The target is the SlyB protein from Hoylesella.

Target sequence: MKKLFLASLMMLSLSTVCLAQGDSKMESMKEQQKVLKLNTKLNGLRMDYQKAIQETAELQQKAAEANAKANSSTTAASYSTSDASATAKVAKERAKVLKKVKKANDKLAKSQKKVKTLEKKIRDTEAELAKLDEKIQFVDQ

Starting minibinder: MAERMERRIEMAMKKLKRLLKKNDDAGDGPGTPTSEYLDEEMEDLEELARLAKDMERFLRELRM

Modelled complex:
């Protein structure tokens, strides 16, 4: 009984749309197709956003770990002119540690920029959908 | 000659000490140095390592 009623309602709705003006029906179907495409895009962007948020949290932890290692090598006062070989080695080792800190900080900054870009793309897609929803409501009035 | 090299190393070490103090005064704390600070310290460390290596080589040649 419910299945036969839903099938009749669907056929009745389809008949009503088919009786509309041909150009107006084609325009409405194009708008509905665009809404579907934008919703699919938005879902993909939201998935990418969640991944980027998680990736940024992981990179924040890695940057904190790299900085902790750099702080544990704070014996800059141990440099000495009386042992040039030891001074060169210690300076070179600290430069390598700071290079890793910079690399970790650069990766984090890039990931944070990616999050900001995705936020903008999501906002723009939502705004486009809002314009289409408003347009559809005017036609239905 | 050795005295000049030693003076250059001392100047490089003082430069590093001032740079470390500058970073502490910036107020970001020890965990989040800026990219500009890291570039400066790496450059000064590479200069110190080069100067120390040159002095090591000079002292080695004196033994020959």
């Amino acid at each position: 009984m419910k299945k036969l009623f839903l099938a009749s309602l669907m056929m009745l709705s389809l008949s009503t749309v088919c009786l509309a003006q041909g150009d107006s029906k084609m325009e409405s179907m194009k708008e509905q197709q665009k809404v579907l495409k934008l919703n699919t895009k938005l879902n993909g962007l939201r998935m990418d956003y969640q991944k980027a948020i998680q990736e940024t949290a992981e990179l924040q932890q890695k940057a904190a770990e790299a900085n902790a290692k750099a702080n544990s090598s704070t014996t800059a006062a141990s440099y000495s002119t009386s042992d040039a070989s030891a001074t060169a080695k210690v300076a070179k080792e600290r430069a390598k540690v700071l290079k890793k800190v910079k690399k970790a900080n650069d990766k984090l900054a890039k990931s944070q920029k990616k999050v900001k870009t995705l936020e903008k793309k999501i906002r723009d897609t939502e705004a486009e959908l809002a314009k289409l929803d408003e347009k559809i409501q005017f036609v239905d009035q | 000659m050795a005295e000049r090299m030693e003076r250059r190393i001392e100047m490089a070490m003082k430069k590093l000490k001032r740079l470390l103090k500058k970073n502490d005064d910036a107020g970001d704390g020890p965990g989040t140095p800026t990219s500009e600070y890291l570039d400066e310290e790496m450059e000064d460390l590479e200069e110190l390592a080069r100067l120390a290596k040159d002095m090591e080589r000079f002292l080695r040649e004196l033994r020959m």

All structures and binding changes here come from computational predictions of each variant's interface, not from measurements.

## Candidate 1: S35F

Binder Ser35, in helix 2, only grazes target Lys102. Replacing it with phenylalanine is predicted to weaken binding. The variant has no reliable pose, so its contacts cannot explain the result, though a bulky ring may fit poorly here. The starting design remains the current lead.

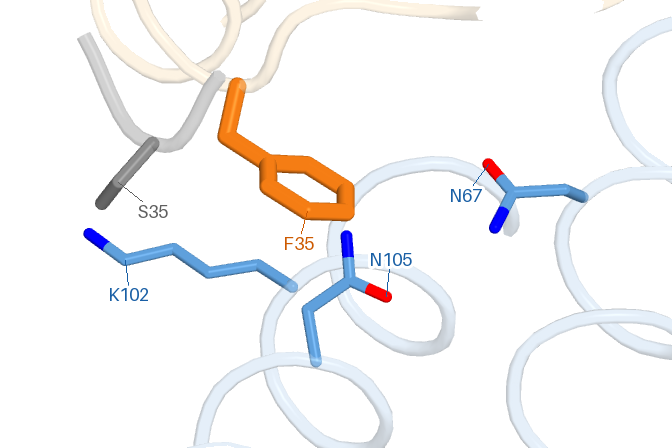
S35F laid onto the earlier pose near target Asn67, Lys102 and Asn105, with the old side chain gray, the new one orange and target residues blue. Throughout, dashed lines are the polar contacts of just the one model drawn; some don't hold up in repeat predictions, and the text doesn't count them.

## Candidate 2: D39G and L45R

In binder helix 2, Asp39 forms a salt bridge with target Lys102, and Leu45 rests against target Ala91, Arg94 and Ala95. The pair ranks far worse and cannot be placed with confidence. Glycine removes a charge pair and tends to loosen helices, while arginine would bring positive charge close to Arg94. Either could be responsible.

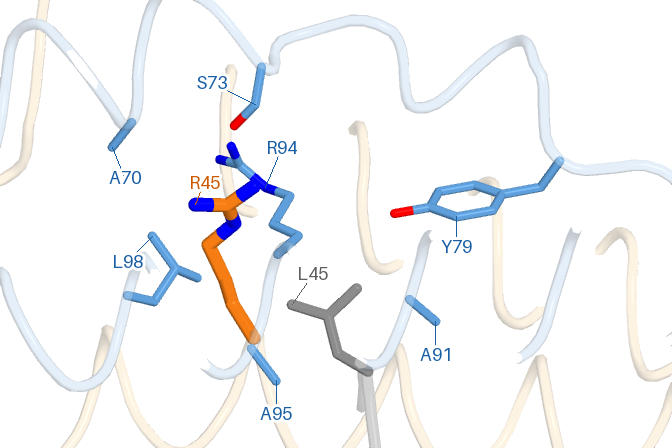
L45R laid onto the earlier pose, with target residues including Ala91, Arg94 and Ala95.

## Candidate 3: E10L and M13Q

Both mutations lie in binder helix 1, where Glu10 brushes target Thr81 and Met13 leans on target Tyr79. The modelled interaction gets much weaker, and no dependable pose emerges. Polar glutamine may be a poorer partner than methionine for the aromatic ring, but its effect cannot be separated from that of E10L.

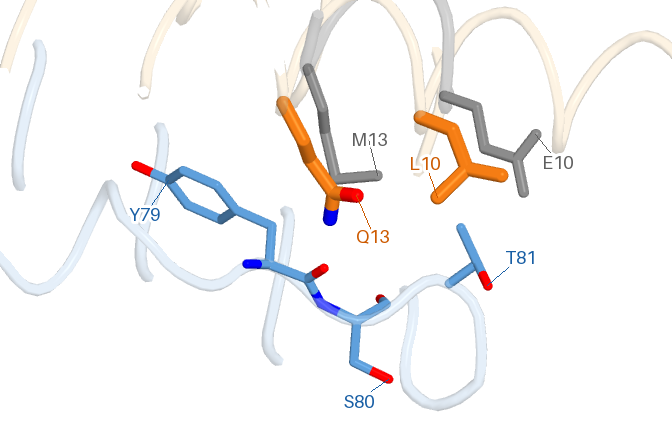
M13Q and E10L with target Tyr79, Ser80 and Thr81.

## Candidate 4: E41A and A49V

In helix 2, binder Glu41 makes a salt bridge with target Arg94 and touches Leu98. Binder Ala49 lightly contacts target Ala88, Ala91 and Lys92. Together the mutations are predicted to be strongly deleterious, leaving the binding geometry uncertain. Alanine cannot keep the salt bridge, and branched valine may crowd the facing target helix.

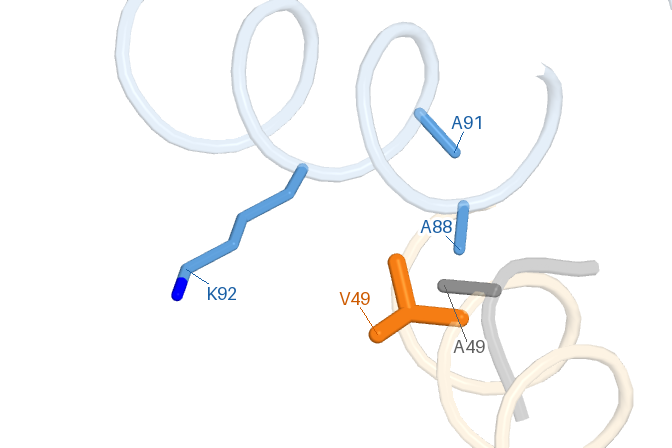
A49V with target Ala88, Ala91 and Lys92.

## Candidate 5: N23Q and P30S

Binder Asn23, in helix 1, has no consistent target contact, and binder Pro30, in the loop, just reaches target Asn67 and Asn71. This candidate ranks better and becomes the current lead, carrying both mutations forward. Neither new residue holds a steady contact with the target, so the contacts do not explain the gain. A change in loop flexibility is one possibility.

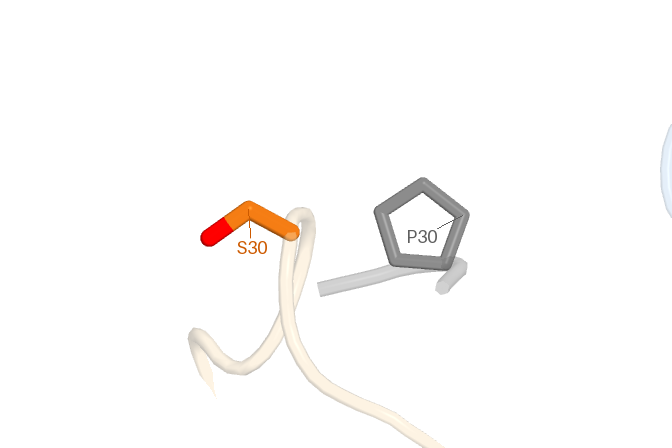
P30S, with the old binder laid onto the new pose and no target residue near enough to draw.

## Candidate 6: T32F

Thr32, in the binder loop, makes only glancing contact with target Asn67 and Asn105. Phenylalanine here is predicted to strengthen binding, and T32F joins the current lead.

The ring settles against target Ala63, Ala64, Asn67, Asn105 and Leu108. Hydrogen bonds also appear between the backbone of binder Pro33 and target Asn105, and between binder Glu56 and target Ser85. The large nonpolar side chain probably covers a patch between two helical stretches that threonine cannot fill, anchoring the loop.

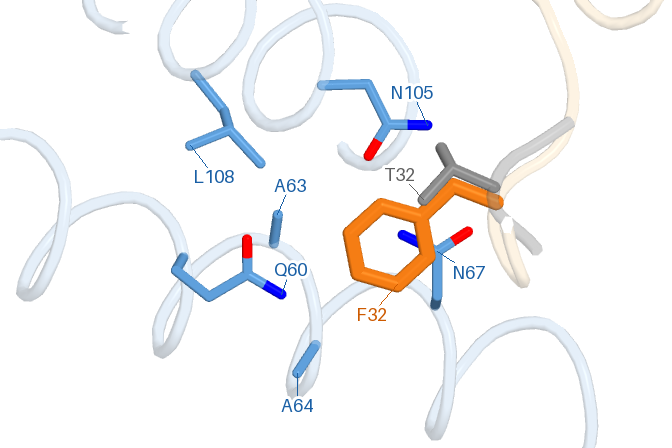
T32F with target Gln60, Ala63, Ala64, Asn67, Asn105 and Leu108.

## Candidate 7: S35G and E56L

Binder Ser35 skims target Lys102 and Asp106, while binder Glu56, further along helix 2, hydrogen-bonds to target Ser85. The combination is expected to hurt considerably. Leu56 lies against target Ala84 and Ser85, Gly35 has no lasting contact, and the bond from binder Pro33 to target Asn105 disappears. Leucine cannot replace glutamate's hydrogen bond, and glycine may loosen the helix next to the loop, so both could contribute.

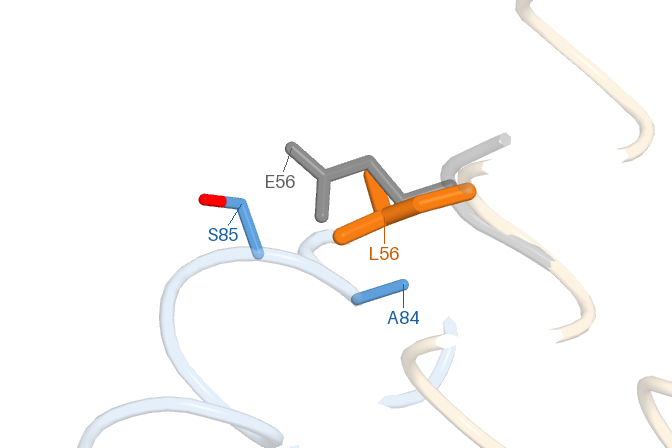
E56L with target Ala84 and Ser85.

## Candidate 8: L16M and L45A

Binder Leu16, in helix 1, grazes target Tyr79, and binder Leu45 covers target Ala91, Arg94 and Ala95. The variant ranks far below the current lead. Met16 now brushes Arg94, while Ala45 keeps Arg94 and Ala95 but leaves Ala91 to binder Ala49. Binder Ile9 also loses its packing against target Thr81. Alanine may underfill the space at position 45, although L16M could share the blame.

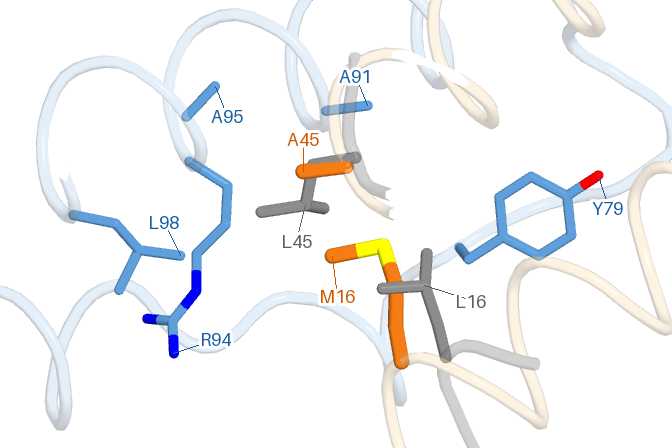
L45A and L16M with target Tyr79, Ala91, Arg94, Ala95 and Leu98.

## Candidate 9: L38K and E41I

Binder Leu38, in helix 2, sits against target Val101 and Lys102, and binder Glu41 pairs with target Arg94 beside Leu98. Predicted binding weakens sharply, with no trustworthy pose. Lysine would put a positive charge next to Lys102, and isoleucine would deprive Arg94 of its partner. Both are plausible penalties on this basic stretch of the target.

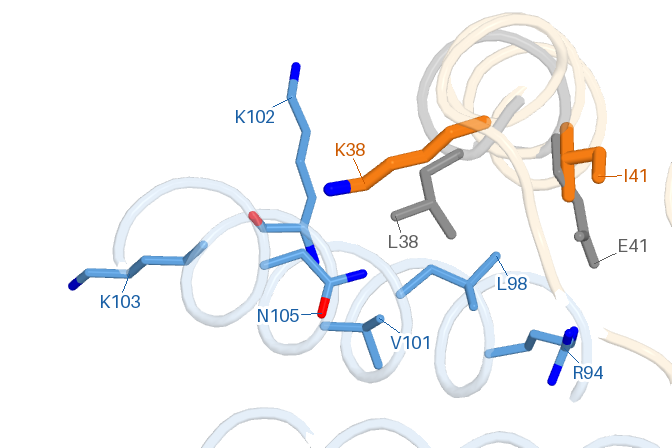
L38K and E41I laid onto the earlier pose, with target residues including Arg94, Leu98, Val101 and Lys102.

## Candidate 10: E41D

This mutation keeps the charge of binder Glu41, which contacts target Arg94 and Leu98, and shortens the side chain by one methylene. It is predicted to be highly deleterious, and the binder's placement becomes uncertain. Charge alone appears insufficient: glutamate's length is probably needed to reach Arg94 while lying against Leu98.

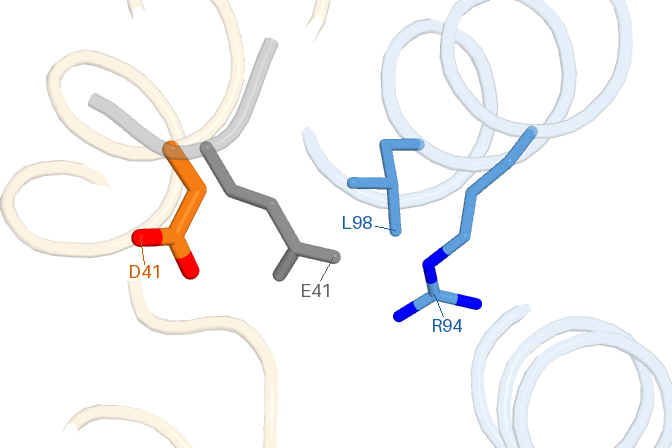
E41D laid onto the earlier pose beside target Arg94 and Leu98.

## Candidate 11: M42L

Binder Met42, in helix 2, lies across target Leu98, Lys99 and Lys102. Leucine is predicted to be neutral, so the current lead keeps methionine. Leu42 contacts target Ala95, Leu98 and Lys99. Binder Ser35 gains a hydrogen bond to Lys102, and binder Glu46 a salt bridge with Lys99. Either nonpolar side chain seems to serve, and the added polar contacts bring no net predicted gain.

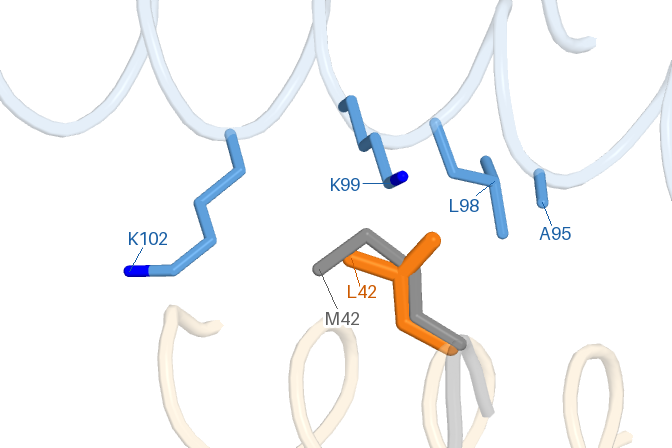
M42L with target Ala95, Leu98, Lys99 and Lys102.

## Candidate 12: L16A and A49K

Binder Leu16 lightly touches target Tyr79, and binder Ala49 rests on target Ala88. With both mutated, the modelled interaction gets far weaker and has no well-defined geometry. A long, positive lysine may crowd Ala88 or repel nearby target Lys92. Trimming Leu16 could also disturb the binder's own packing.

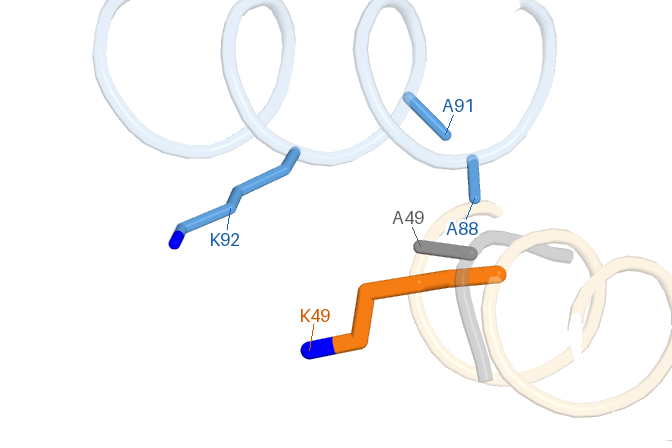
A49K with target Ala88, Ala91 and Lys92.

## Candidate 13: I9L and L59R

Binder Ile9, in helix 1, contacts target Thr81, whereas binder Leu59, late in helix 2, has no regular target partner. The pair is predicted to be beneficial, and both mutations enter the current lead.

Leu9 keeps the contact with Thr81, Arg59 hydrogen-bonds to that residue's backbone, and binder Met13 now packs against it too. Arginine's long reach and hydrogen-bond donors suit the exposed backbone of a target loop. That bond is a plausible source of the gain, but neither mutation is tested alone.

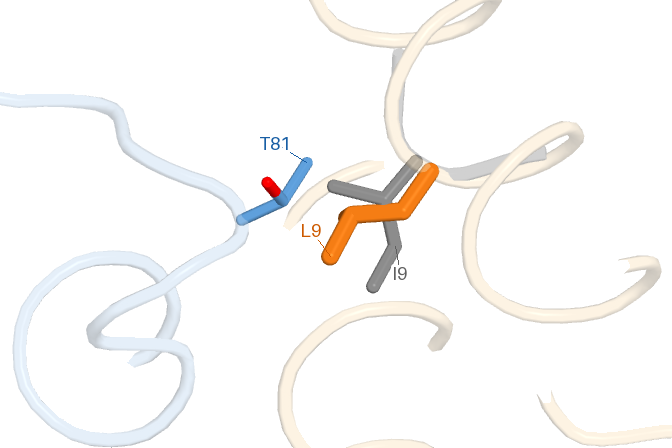
I9L with target Thr81.

## Candidate 14: S35F and L45M

Binder Ser35 sits at the edge of target Lys102 and Asp106, and binder Leu45 meets target Ala91, Arg94 and Ala95. This candidate ranks much worse. Met45 keeps those partners and adds target Tyr79, while Phe35 merely brushes Asp106. Binder Leu38 and Ala49 gain contacts, but binder Phe32 loses target Ala63, Asn105 and Leu108. Unseating that loop anchor may outweigh the new packing. S35F already ranks worse alone, so the role of L45M is unclear.

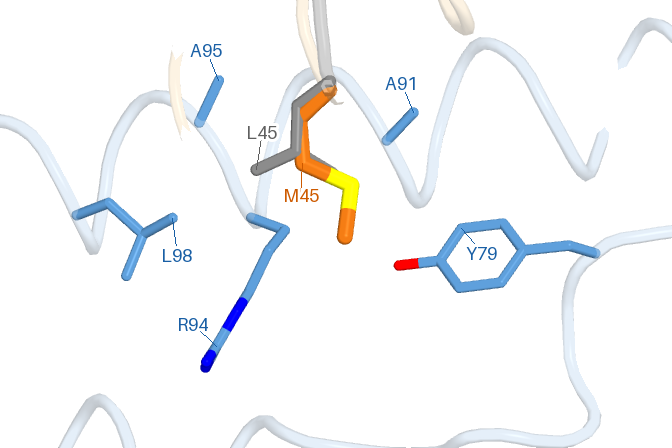
L45M with target Tyr79, Ala91, Arg94, Ala95 and Leu98.

## Candidate 15: E41D

In the current lead, now carrying Leu9 and Arg59, binder Glu41 still bridges to target Arg94 and touches Leu98. Aspartate is again expected to hurt badly. This time there is a pose to inspect: Asp41 loses the salt bridge and hardly reaches Leu98. Binder Met13, Leu20 and Ala49 pick up contacts, while binder Leu48, Met55 and Glu56 lose their packing against target Tyr79, Ala84 and Ser85, respectively. This suggests that glutamate's reach helps hold the whole helix in position.

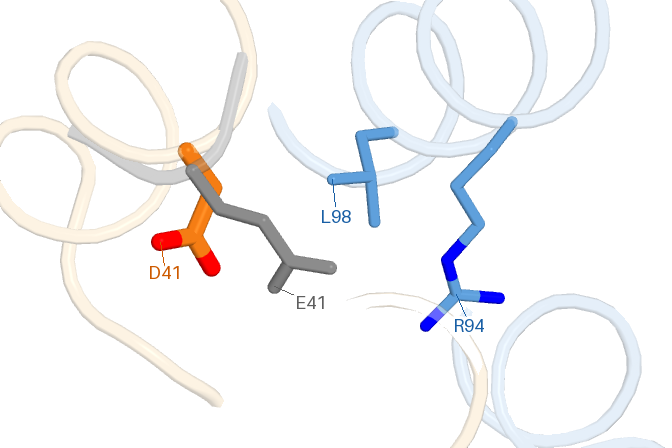
E41D with target Arg94 and Leu98.

## Candidate 16: S35D and L38I

Binder Ser35 has faint contact with target Lys102 and Asp106, and binder Leu38 presses on target Val101 and Lys102. The modelled interaction gets weaker. Asp35 only skims target Lys102 and Asn105, and Ile38 trades Val101 for target Leu98. Elsewhere, binder Phe32 loses target Leu108, binder Pro33 its bond to Asn105, and binder Asp39 its packing against Lys102. As in candidates 7 and 14, a pair that alters Ser35 seems to unsettle the loop, though isoleucine's different branching may also matter.

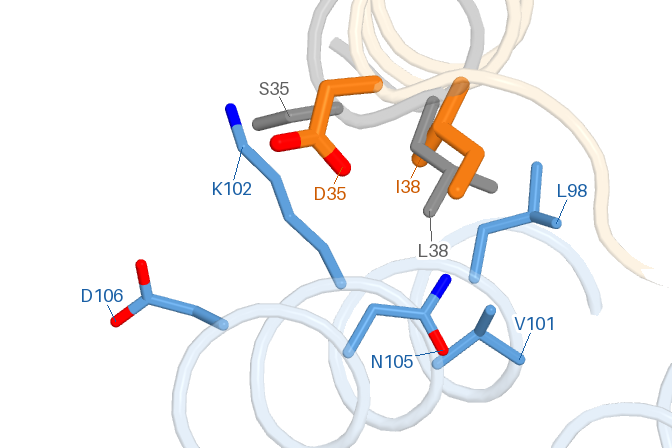
L38I and S35D with target Leu98, Val101, Lys102, Asn105 and Asp106.

## Candidate 17: L45V and E46Q

Binder Leu45 contacts target Ala91, Arg94 and Ala95, while its neighbour Glu46 has no stable target contact. The ranking is essentially unchanged, and neither mutation is kept. Val45 holds the same partners and Gln46 grazes Ala95. Binder Met42 slips off target Lys102, and binder Ala52 off target Ala84. Valine appears large enough to cover this patch, reaching Ala91 where alanine does not.

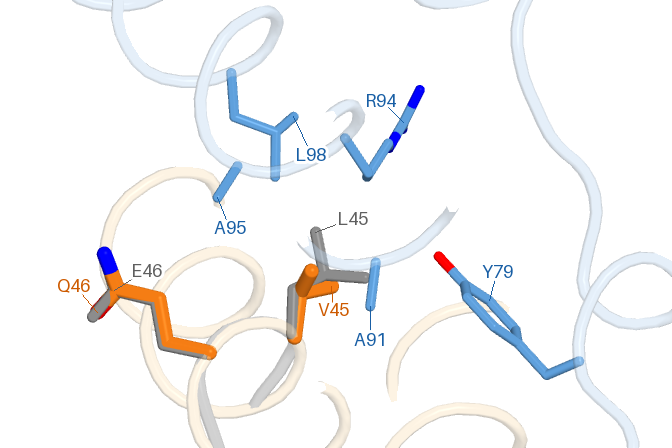
L45V and E46Q with target Tyr79, Ala91, Arg94, Ala95 and Leu98.

## Candidate 18: M42L

Binder Met42 still spans target Leu98, Lys99 and Lys102, now in a lead that includes I9L and L59R. Leucine leaves predicted binding about where it is and is not adopted. As before, it exchanges Lys102 for target Ala95, and binder Glu46 forms a salt bridge with Lys99. The repeat suggests that this position tolerates a modest change in nonpolar shape.

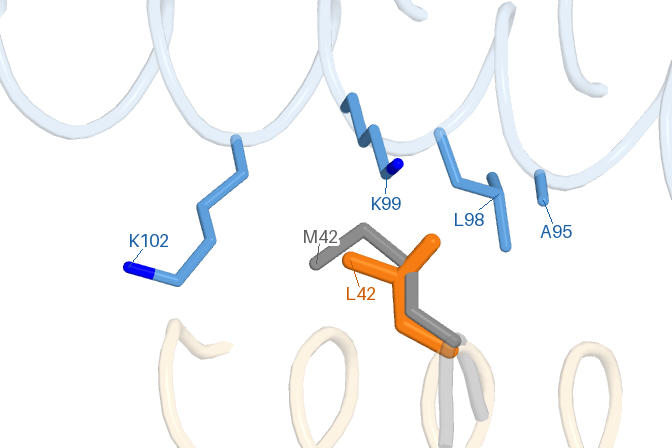
M42L beside target Ala95, Leu98, Lys99 and Lys102.

## Final design

The best design is candidate 13, which carries N23Q, P30S, T32F, I9L and L59R. It ranks far better than the start, and its interface is predicted with confidence.

Final sequence: MAERMERRLEMAMKKLKRLLKKQDDAGDGSGFPTSEYLDEEMEDLEELARLAKDMERFRRELRM

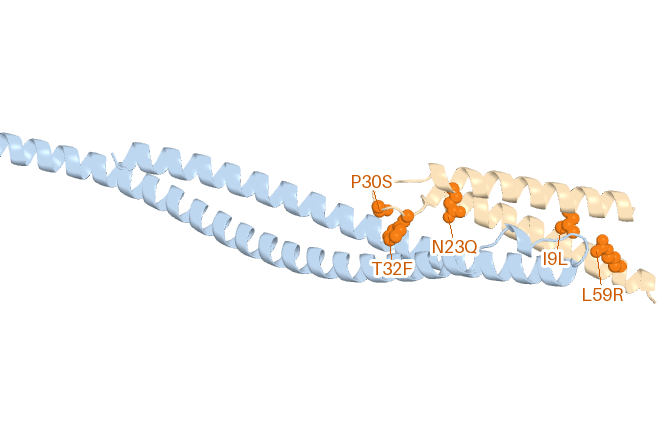
The whole final complex, with the target pale blue, the binder pale orange and side chains that differ from the start as orange spheres.

## What the predictions favor

The predictions favor a binder helix that lays nonpolar side chains along the target from Ala84 to Lys102. Binder Leu38, Met42, Leu45, Leu48, Ala52 and Met55 form this stripe. Leucine is tolerated at 42, as is valine at 45 alongside E46Q. Acidic residues flank the stripe, with binder Asp39 pairing with target Lys102 and binder Glu41 with target Arg94. Glutamate at 41 is the clearest preference, since even aspartate ranks far worse in two backgrounds.

At one end, the predictions favor a large aromatic residue at binder position 32, against the patch around target Ala63 and Leu108. At the other, they favor a grip on the target loop from Tyr79 to Thr81, with nonpolar packing from binder Leu9, Met13 and Leu16 and hydrogen bonds from binder Glu6 and Arg59.

On the binder, they argue against shortening Glu41 or placing phenylalanine at 35. With less certainty, because the evidence comes from paired mutations, they also argue against other replacements of Ser35, positive charge at 38 or 45, alanine at 45, and larger side chains in place of Ala49.